# Reading a nanobody interface on cytochrome c oxidase subunit II

The target is bacterial cytochrome c oxidase subunit II: MKRRAFLALLVASAAWADEPAPRVIPISARKFEFSPAELELKLGEPVVLELTTEDVHMGFDAPALGLHADILPGRVARVPFTPDKPGSFEFACDVFCGSGHEEMSGVIKVRS

The starting binder is a 112-residue nanobody: EVQLVESGGGLVQAGGSLRLSCVASGIDISTNIMAWYRQPPGNERDWVATIEGDLTVYADSVKGRFTVSRDNAKNTLYLQMNSLEPEDTATYYCWDVTSKIWGQGTLVTVSS

Predicted starting complex, target first:
């Protein structure tokens, strides 16, 4: 299977010509919360989520936006994303991290 | 049917070593993110180690003593446990993080 540069080109469209650098949004995970747990984005605003964990292997899943990452200790997971619809979209930890795991969630709000 | 089956647990004296195996059937784990967890008696299940491709990460309590690896030809995940301590007594589970499938567990008892 060939992995196409098309996805890199979509991400790199912010790197073509004079487009501004995407807004970097750090999100840290720890048992049993994301910080911040609420993001406000603008429709069409390119962002990069920079996900880290302070303790154990964590997950990040926002299925309505098609976003997923595994967050490993000592590494930064980077998720480029340009919101294409307004609304409120839940994200959650989808990797078992303990007894508070099921309540570990947040919301991405996209304004027109 | 998809399943993960751990083996290699048993009774060992402190300072000893064990190698755990997790054999997958019905699914190819060679490109999946795989993890080891353990559940000490009377406690909740805790993350031990994760392997993604060639990357390995470990909980602080096992760093330098435990090594996760896999043999893709045998569709098998391993956990080499050295310098075992009584605090390592637990049921050990493999977890296919990508497909969200748990193994059934193998008991390790470390006597002082």
């Amino acid at each position: 299977m060939k992995r196409r540069a098309f996805l890199a080109l979509l991400v790199a469209s912010a790197a073509w010509a004079d487009e501004p650098a995407p807004r970097v949004i750090p999100i840290s995970a720890r048992k049993f919360e994301f910080s911040p747990a609420e993001l406000e984005l603008k429709l069409g605003e390119p962002v990069v989520l920079e996900l880290t964990t302070e303790d154990v292997h964590m997950g990040f899943d926002a299925p309505a936006l098609g976003l997923h990452a595994d967050i490993l200790p000592g590494r930064v997971a980077r998720v480029p994303f340009t919101p294409d619809k307004p609304g409120s979209f839940e994200f959650a930890c989808d990797v078992f991290c303990g007894s508070g795991h099921e309540e570990m969630s947040g919301v991405i709000k996209v304004r027109s | 049917e998809v399943q993960l089956v751990e083996s290699g647990g048993g009774l060992v004296q402190a300072g000893g070593s064990l190698r755990l195996s997790c054999v997958a059937s019905g699914i190819d784990i060679s490109t999946n993110i795989m993890a080891w967890y353990r559940q000490p008696p009377g406690n909740e299940r805790d993350w031990v180690a994760t392997i993604e491709g060639d990357l390995t990460v470990y909980a602080d309590s096992v760093k330098g003593r435990f090594t996760v690896s896999r043999d893709n030809a045998k569709n098998t995940l391993y956990l080499q446990m050295n310098s075992l301590e009584p605090e390592d007594t637990a049921t050990y589970y493999c977890w296919d993080v990508t497909s969200k499938i748990w193994g059934q567990g193998t008991l390790v008892t470390v006597s002082s």

All structures here are computed, and every verdict on binding is a prediction drawn from them, not a measurement. Numbering runs sequentially along each chain rather than by an antibody scheme.

The nanobody sits mostly against target loops. Its framework residues Y37, R45 and W102 gather around target F96, E44 hydrogen-bonds to target S99, and W47 lies against target V56, H57 and P73. In CDR1, I33 touches target D70. In CDR2, T50 hydrogen-bonds to target H57, while T50, L55 and V57 meet target L72. In CDR3, V97 rests on target H57 and K100 forms a salt bridge with target D94.

Each mutant changes the binder and is compared with the parent, the best design so far.

## Mutant 1: L55Y

Problem: How would a binder carrying L55Y fare against the parent?

Solution: Likely better, by prediction, so it becomes the parent. Tyrosine keeps this CDR2 leucine's packing against target L72 and R75 and adds a hydrogen bond to the target P73 backbone. Binder E52 also gains a salt bridge with target R75, and binder V57 shifts from target L72 to P73. These gains seem to outweigh lost packing at binder Y37 and K100.

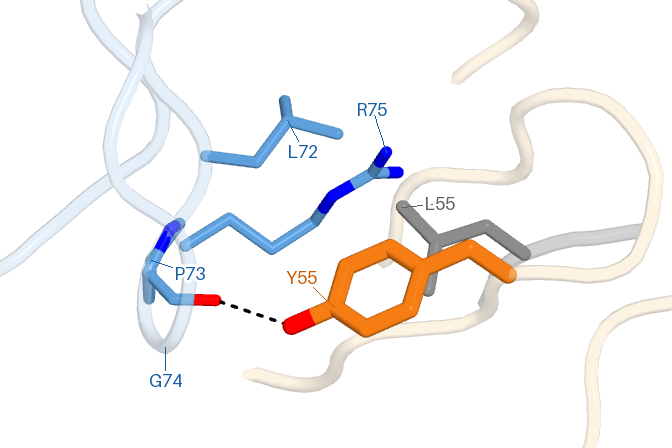
L55Y near target L72, P73 and R75, with the old side chain gray, the new one orange and target residues blue. Only one of the repeated predictions is pictured each time, with dashes for its possible hydrogen bonds; the text follows the consensus of the predictions, so the two can differ.

## Mutant 2: Y55H and V97F

Problem: What do Y55H and V97F do to affinity?

Solution: They are predicted to lower it sharply. The model cannot place this mutant reliably. Histidine may fall short of target P73, or phenylalanine may crowd target H57, but the pair does not separate these possibilities.

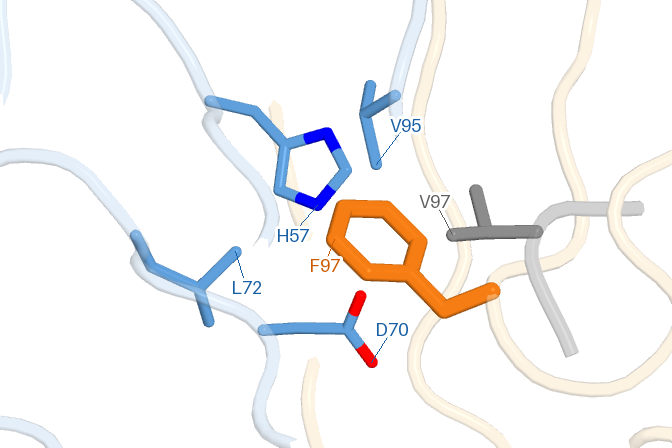
V97F near target H57, D70, L72 and V95.

## Mutant 3: V97Y

Problem: Does V97Y undermine what the parent does well?

Solution: Yes, predicted binding is far worse, and no dependable complex emerges. The space valine occupies beside target H57 probably cannot hold an aromatic ring.

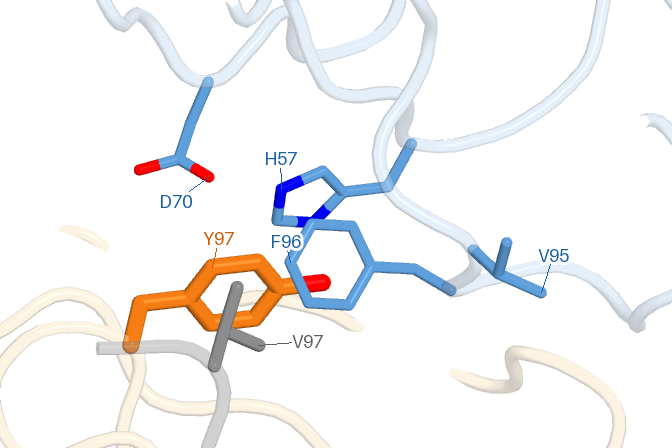
V97Y near target H57, D70, V95 and F96.

## Mutant 4: I33V and E52D

Problem: With I33V and E52D, how would the binder compare?

Solution: Better in the model, and both changes carry forward. Each removes one carbon. Valine still touches target D70, and aspartate keeps the salt bridge to target R75 while giving up L72. Binder Y37 and K100 regain their packing on target F96 and D94. The shorter side chains may seat the binder better, though neither earns individual credit.

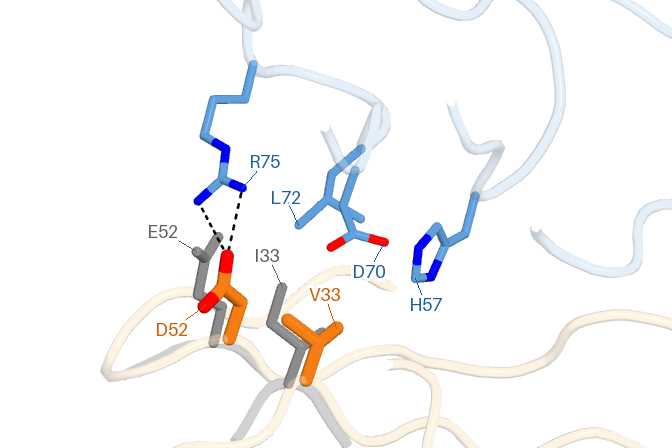
I33V and E52D near target H57, D70, L72 and R75.

## Mutant 5: T50M and Y55T

Problem: How do T50M and Y55T affect affinity?

Solution: The predicted drop is large, and the binding position becomes uncertain. Methionine lacks the hydroxyl that binder T50 offers target H57, while threonine at 55 lacks tyrosine's reach. Either could be responsible.

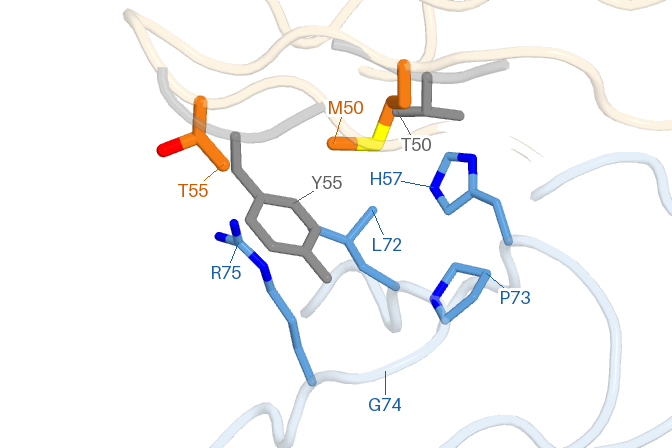
T50M and Y55T near target H57, L72, P73 and R75.

## Mutant 6: Y55E

Problem: Does Y55E erode the parent's hold?

Solution: Yes, modelled binding is weaker. Glutamate forms a salt bridge with target R75, but binder D52 loses its own. The ring's packing and the hydrogen bond to target P73 disappear, and binder V57 slips back to target L72. A charge pair appears to be poor compensation.

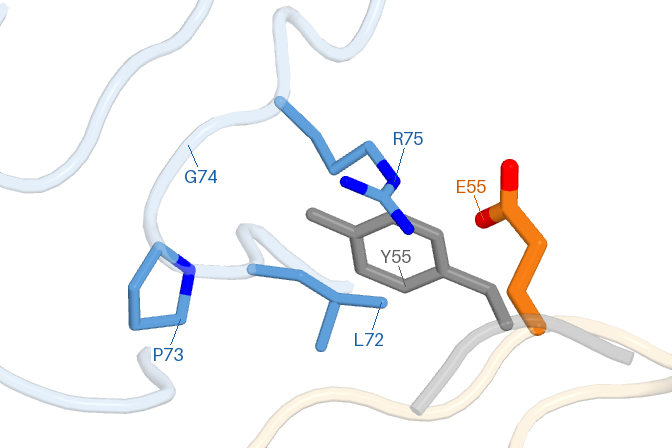
Y55E near target L72, P73 and R75.

## Mutant 7: V97Q

Problem: How would a binder with V97Q fare?

Solution: Likely on par in predicted binding, so the parent stays. Glutamine leaves target H57 to hydrogen-bond with H68 and lie against D70, while binder Y37 loses target F96. Gains and losses seem to cancel.

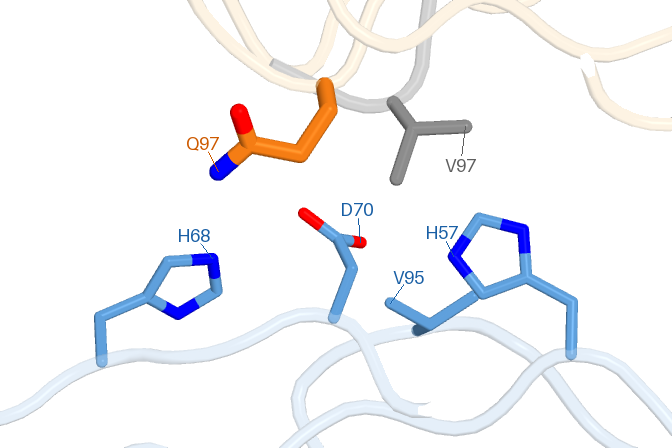
V97Q near target H57, H68, D70 and V95.

## Mutant 8: T50W

Problem: What does T50W do to affinity?

Solution: It lowers predicted affinity greatly, leaving no credible docking. Threonine fits against target H57 and L72, where tryptophan is probably too large and cannot reproduce the hydroxyl's bond.

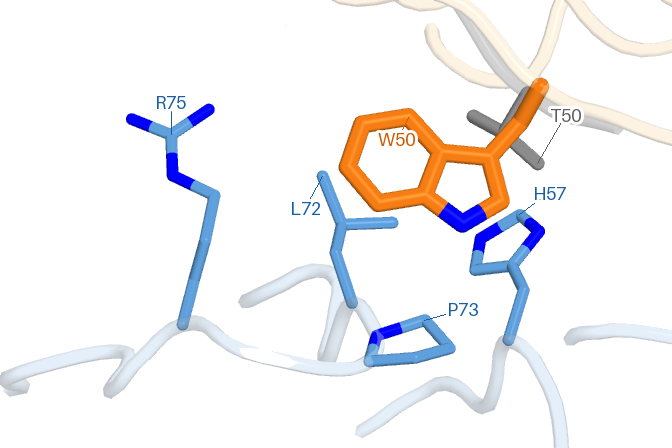
T50W near target H57, L72, P73 and R75.

## Mutant 9: T50H and D52Q

Problem: Do T50H and D52Q undercut the parent?

Solution: Yes, severely, according to the model, which settles on no clear arrangement. Histidine adds bulk beside target H57, and neutral glutamine cannot form a salt bridge with target R75. Their shares of the loss are unknown.

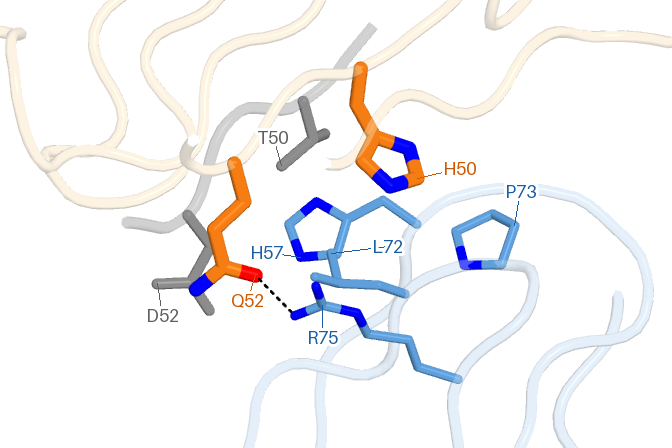
T50H and D52Q near target H57, L72, P73 and R75.

## Mutant 10: V97S

Problem: Were the binder to carry V97S, how would it fare?

Solution: It is expected to bind better and becomes the parent. Serine trades packing on target H57 for a hydrogen bond to target D70, although binder Y37 loses target F96. A small hydroxyl plausibly suits the nearby carboxylate better than valine's methyl groups do.

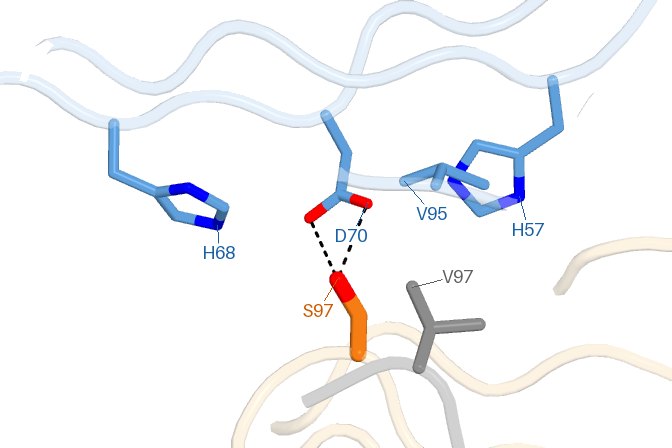
V97S near target H57, H68, D70 and V95.

## Mutant 11: Y55E

Problem: With S97 in place, what does Y55E do to affinity?

Solution: It lowers it in the model. Glutamate again pairs with target R75, this time without costing binder D52 its bridge. That points to the loss of tyrosine's packing and backbone bond, along with binder V57's contact with target P73, as the likelier cause.

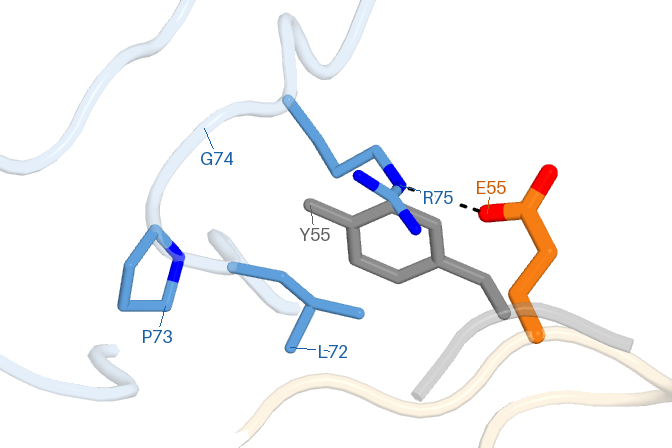
Y55E near target L72, P73 and R75.

## Mutant 12: V33I and Y55E

Problem: Do V33I and Y55E undermine the parent?

Solution: Yes, predicted binding falls. Isoleucine touches target D70 just as valine does, while glutamate again swaps tyrosine's contacts for a bridge to target R75. Y55E loses by itself, so this says little about position 33.

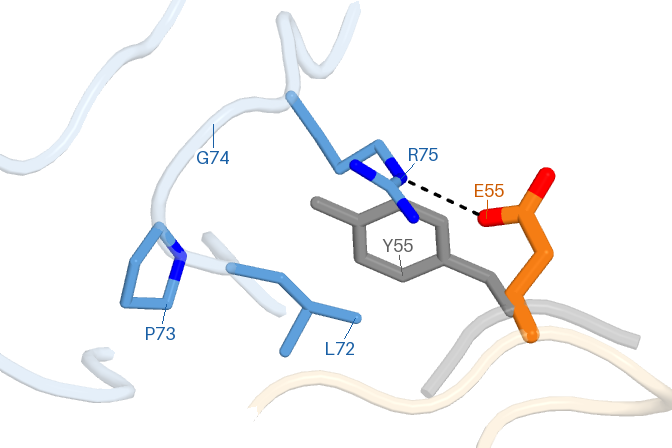
Y55E near target L72, P73 and R75.

## Mutant 13: V33R and T50S

Problem: How would a binder bearing V33R and T50S compare?

Solution: Far worse, by prediction, with no trustworthy placement. Arginine might in principle pair with target D70, but it is much longer than valine. Serine keeps a hydroxyl for target H57 but drops a methyl group. This mutant alone cannot assign blame.

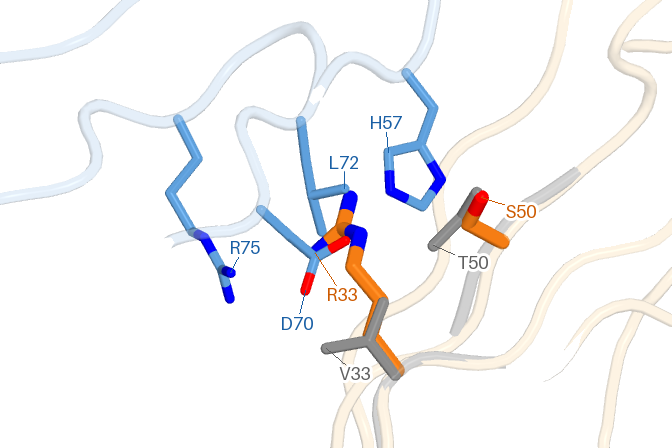
V33R and T50S, laid onto the parent's pose, near target H57, D70, L72 and R75.

## Mutant 14: T50S

Problem: What does T50S alone do to affinity?

Solution: Predicted affinity is about unchanged, and T50 stays. Serine retains the hydrogen bond to target H57 without threonine's packing on H57 and L72. The hydroxyl thus appears to matter most, and V33R becomes the likely culprit in the previous mutant.

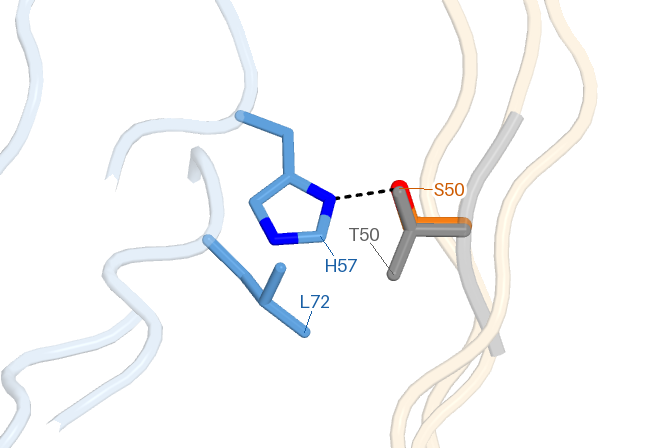
T50S near target H57 and L72.

## Mutant 15: D54G

Problem: Does D54G undermine the parent?

Solution: No, it keeps pace in the model, though it is not adopted. Neither aspartate nor glycine at this CDR2 position makes lasting contact with the target.

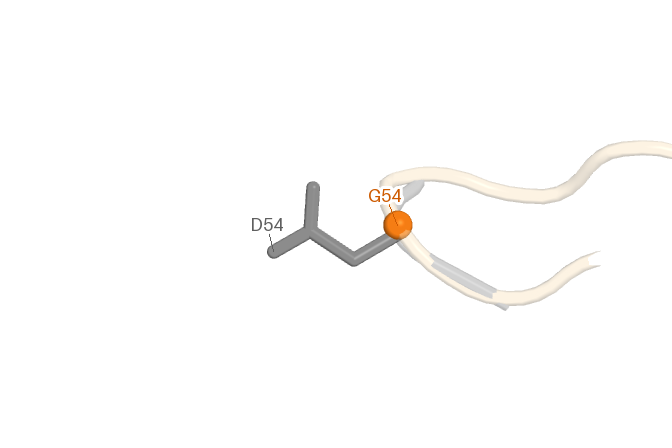
D54G, with no target residue close enough to be drawn.

## Mutant 16: Y55L

Problem: How would the binder fare with Y55L?

Solution: Likely worse, the model says. Leucine touches only target R75, losing L72 and the bond to P73, and binder V57 also leaves target P73. This supports tyrosine's value in the first mutant.

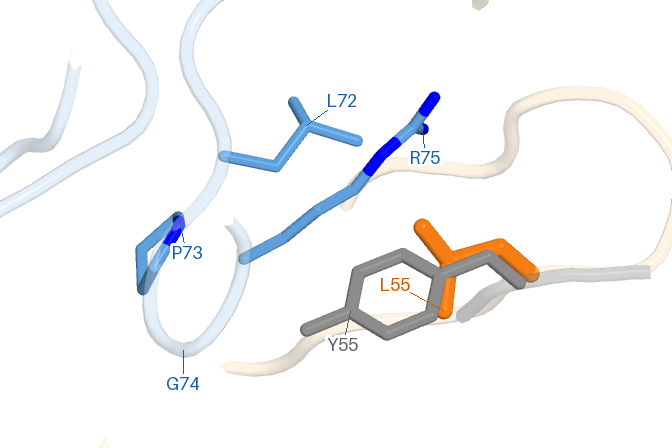
Y55L near target L72, P73 and R75.

## Mutant 17: V33M

Problem: What is the effect of V33M on affinity?

Solution: It is predicted to lower it. Methionine reaches target H57 and L72 as well as D70, so the contacts alone do not explain the loss. Crowding, or the cost of ordering a flexible side chain, may contribute.

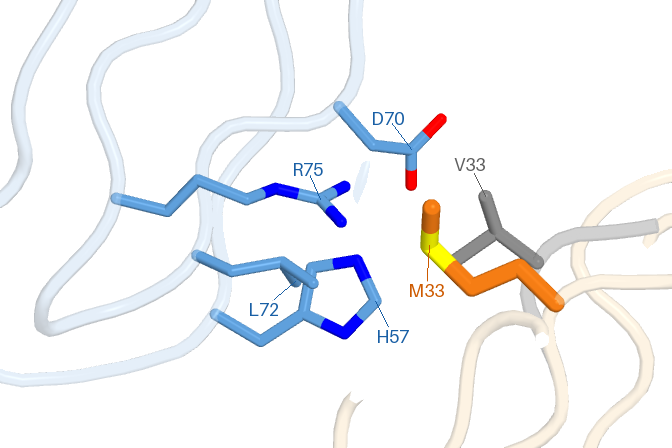
V33M near target H57, D70, L72 and R75.

## Mutant 18: T50H and W95Y

Problem: Do T50H and W95Y compromise the parent's fit?

Solution: Yes, computed binding is far worse and the orientation is unresolved. Histidine replaces the small hydroxyl beside target H57, while tyrosine shrinks the CDR3 ring that rests on target V95. T50H recurs in large losses but is never tested alone.

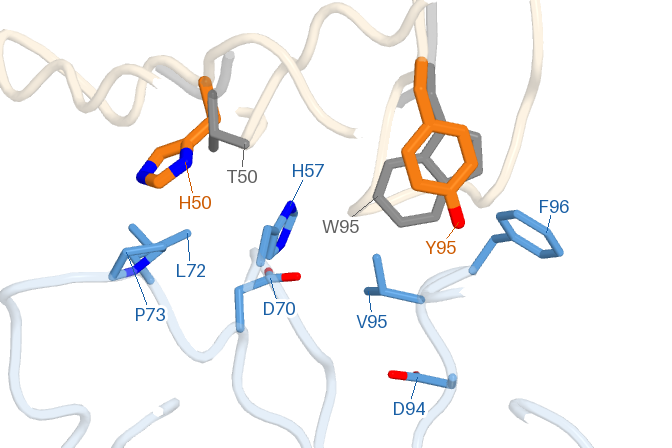
T50H and W95Y near target H57, L72, V95 and F96.

## Mutant 19: V33A and K100I

Problem: How would a binder carrying V33A and K100I fare?

Solution: Much worse, by prediction. Alanine still touches target D70, but isoleucine only grazes target D94, where lysine both packed and formed a salt bridge. The lost charge pair is a plausible cause, though V33A may contribute.

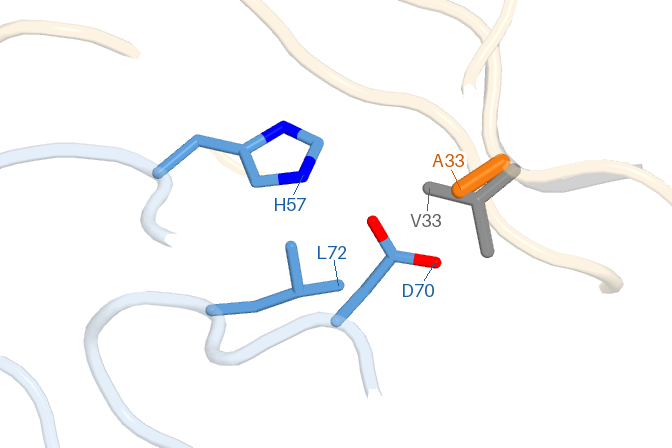
V33A near target H57, D70 and L72.

## What this target wants from a binder

The best design is mutant 10, which carries I33V, E52D, L55Y and V97S and is predicted to bind far better than the start: EVQLVESGGGLVQAGGSLRLSCVASGIDISTNVMAWYRQPPGNERDWVATIDGDYTVYADSVKGRFTVSRDNAKNTLYLQMNSLEPEDTATYYCWDSTSKIWGQGTLVTVSS

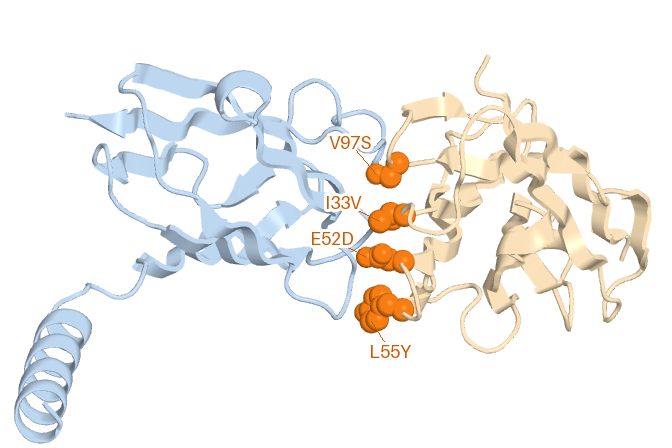
The final complex, with the target pale blue, the binder pale orange and side chains that differ from the start as orange spheres.

The predictions favor tyrosine at binder position 55, covering target L72 and R75 and bonding to the P73 backbone. They favor small hydroxyls at 50 and 97, facing target H57 and D70 respectively, and a compact valine at 33.

The best model also keeps two salt bridges, binder D52 to target R75 and binder K100 to target D94, although neither position is changed alone. Binder W95 rests on target V95, and framework residues E44, R45, W47 and W102 complete the interface; their alternatives are largely untested.

The predictions argue against aromatic bulk at 50 or 97, long side chains at 33, and exchanging Y55 for leucine or glutamate.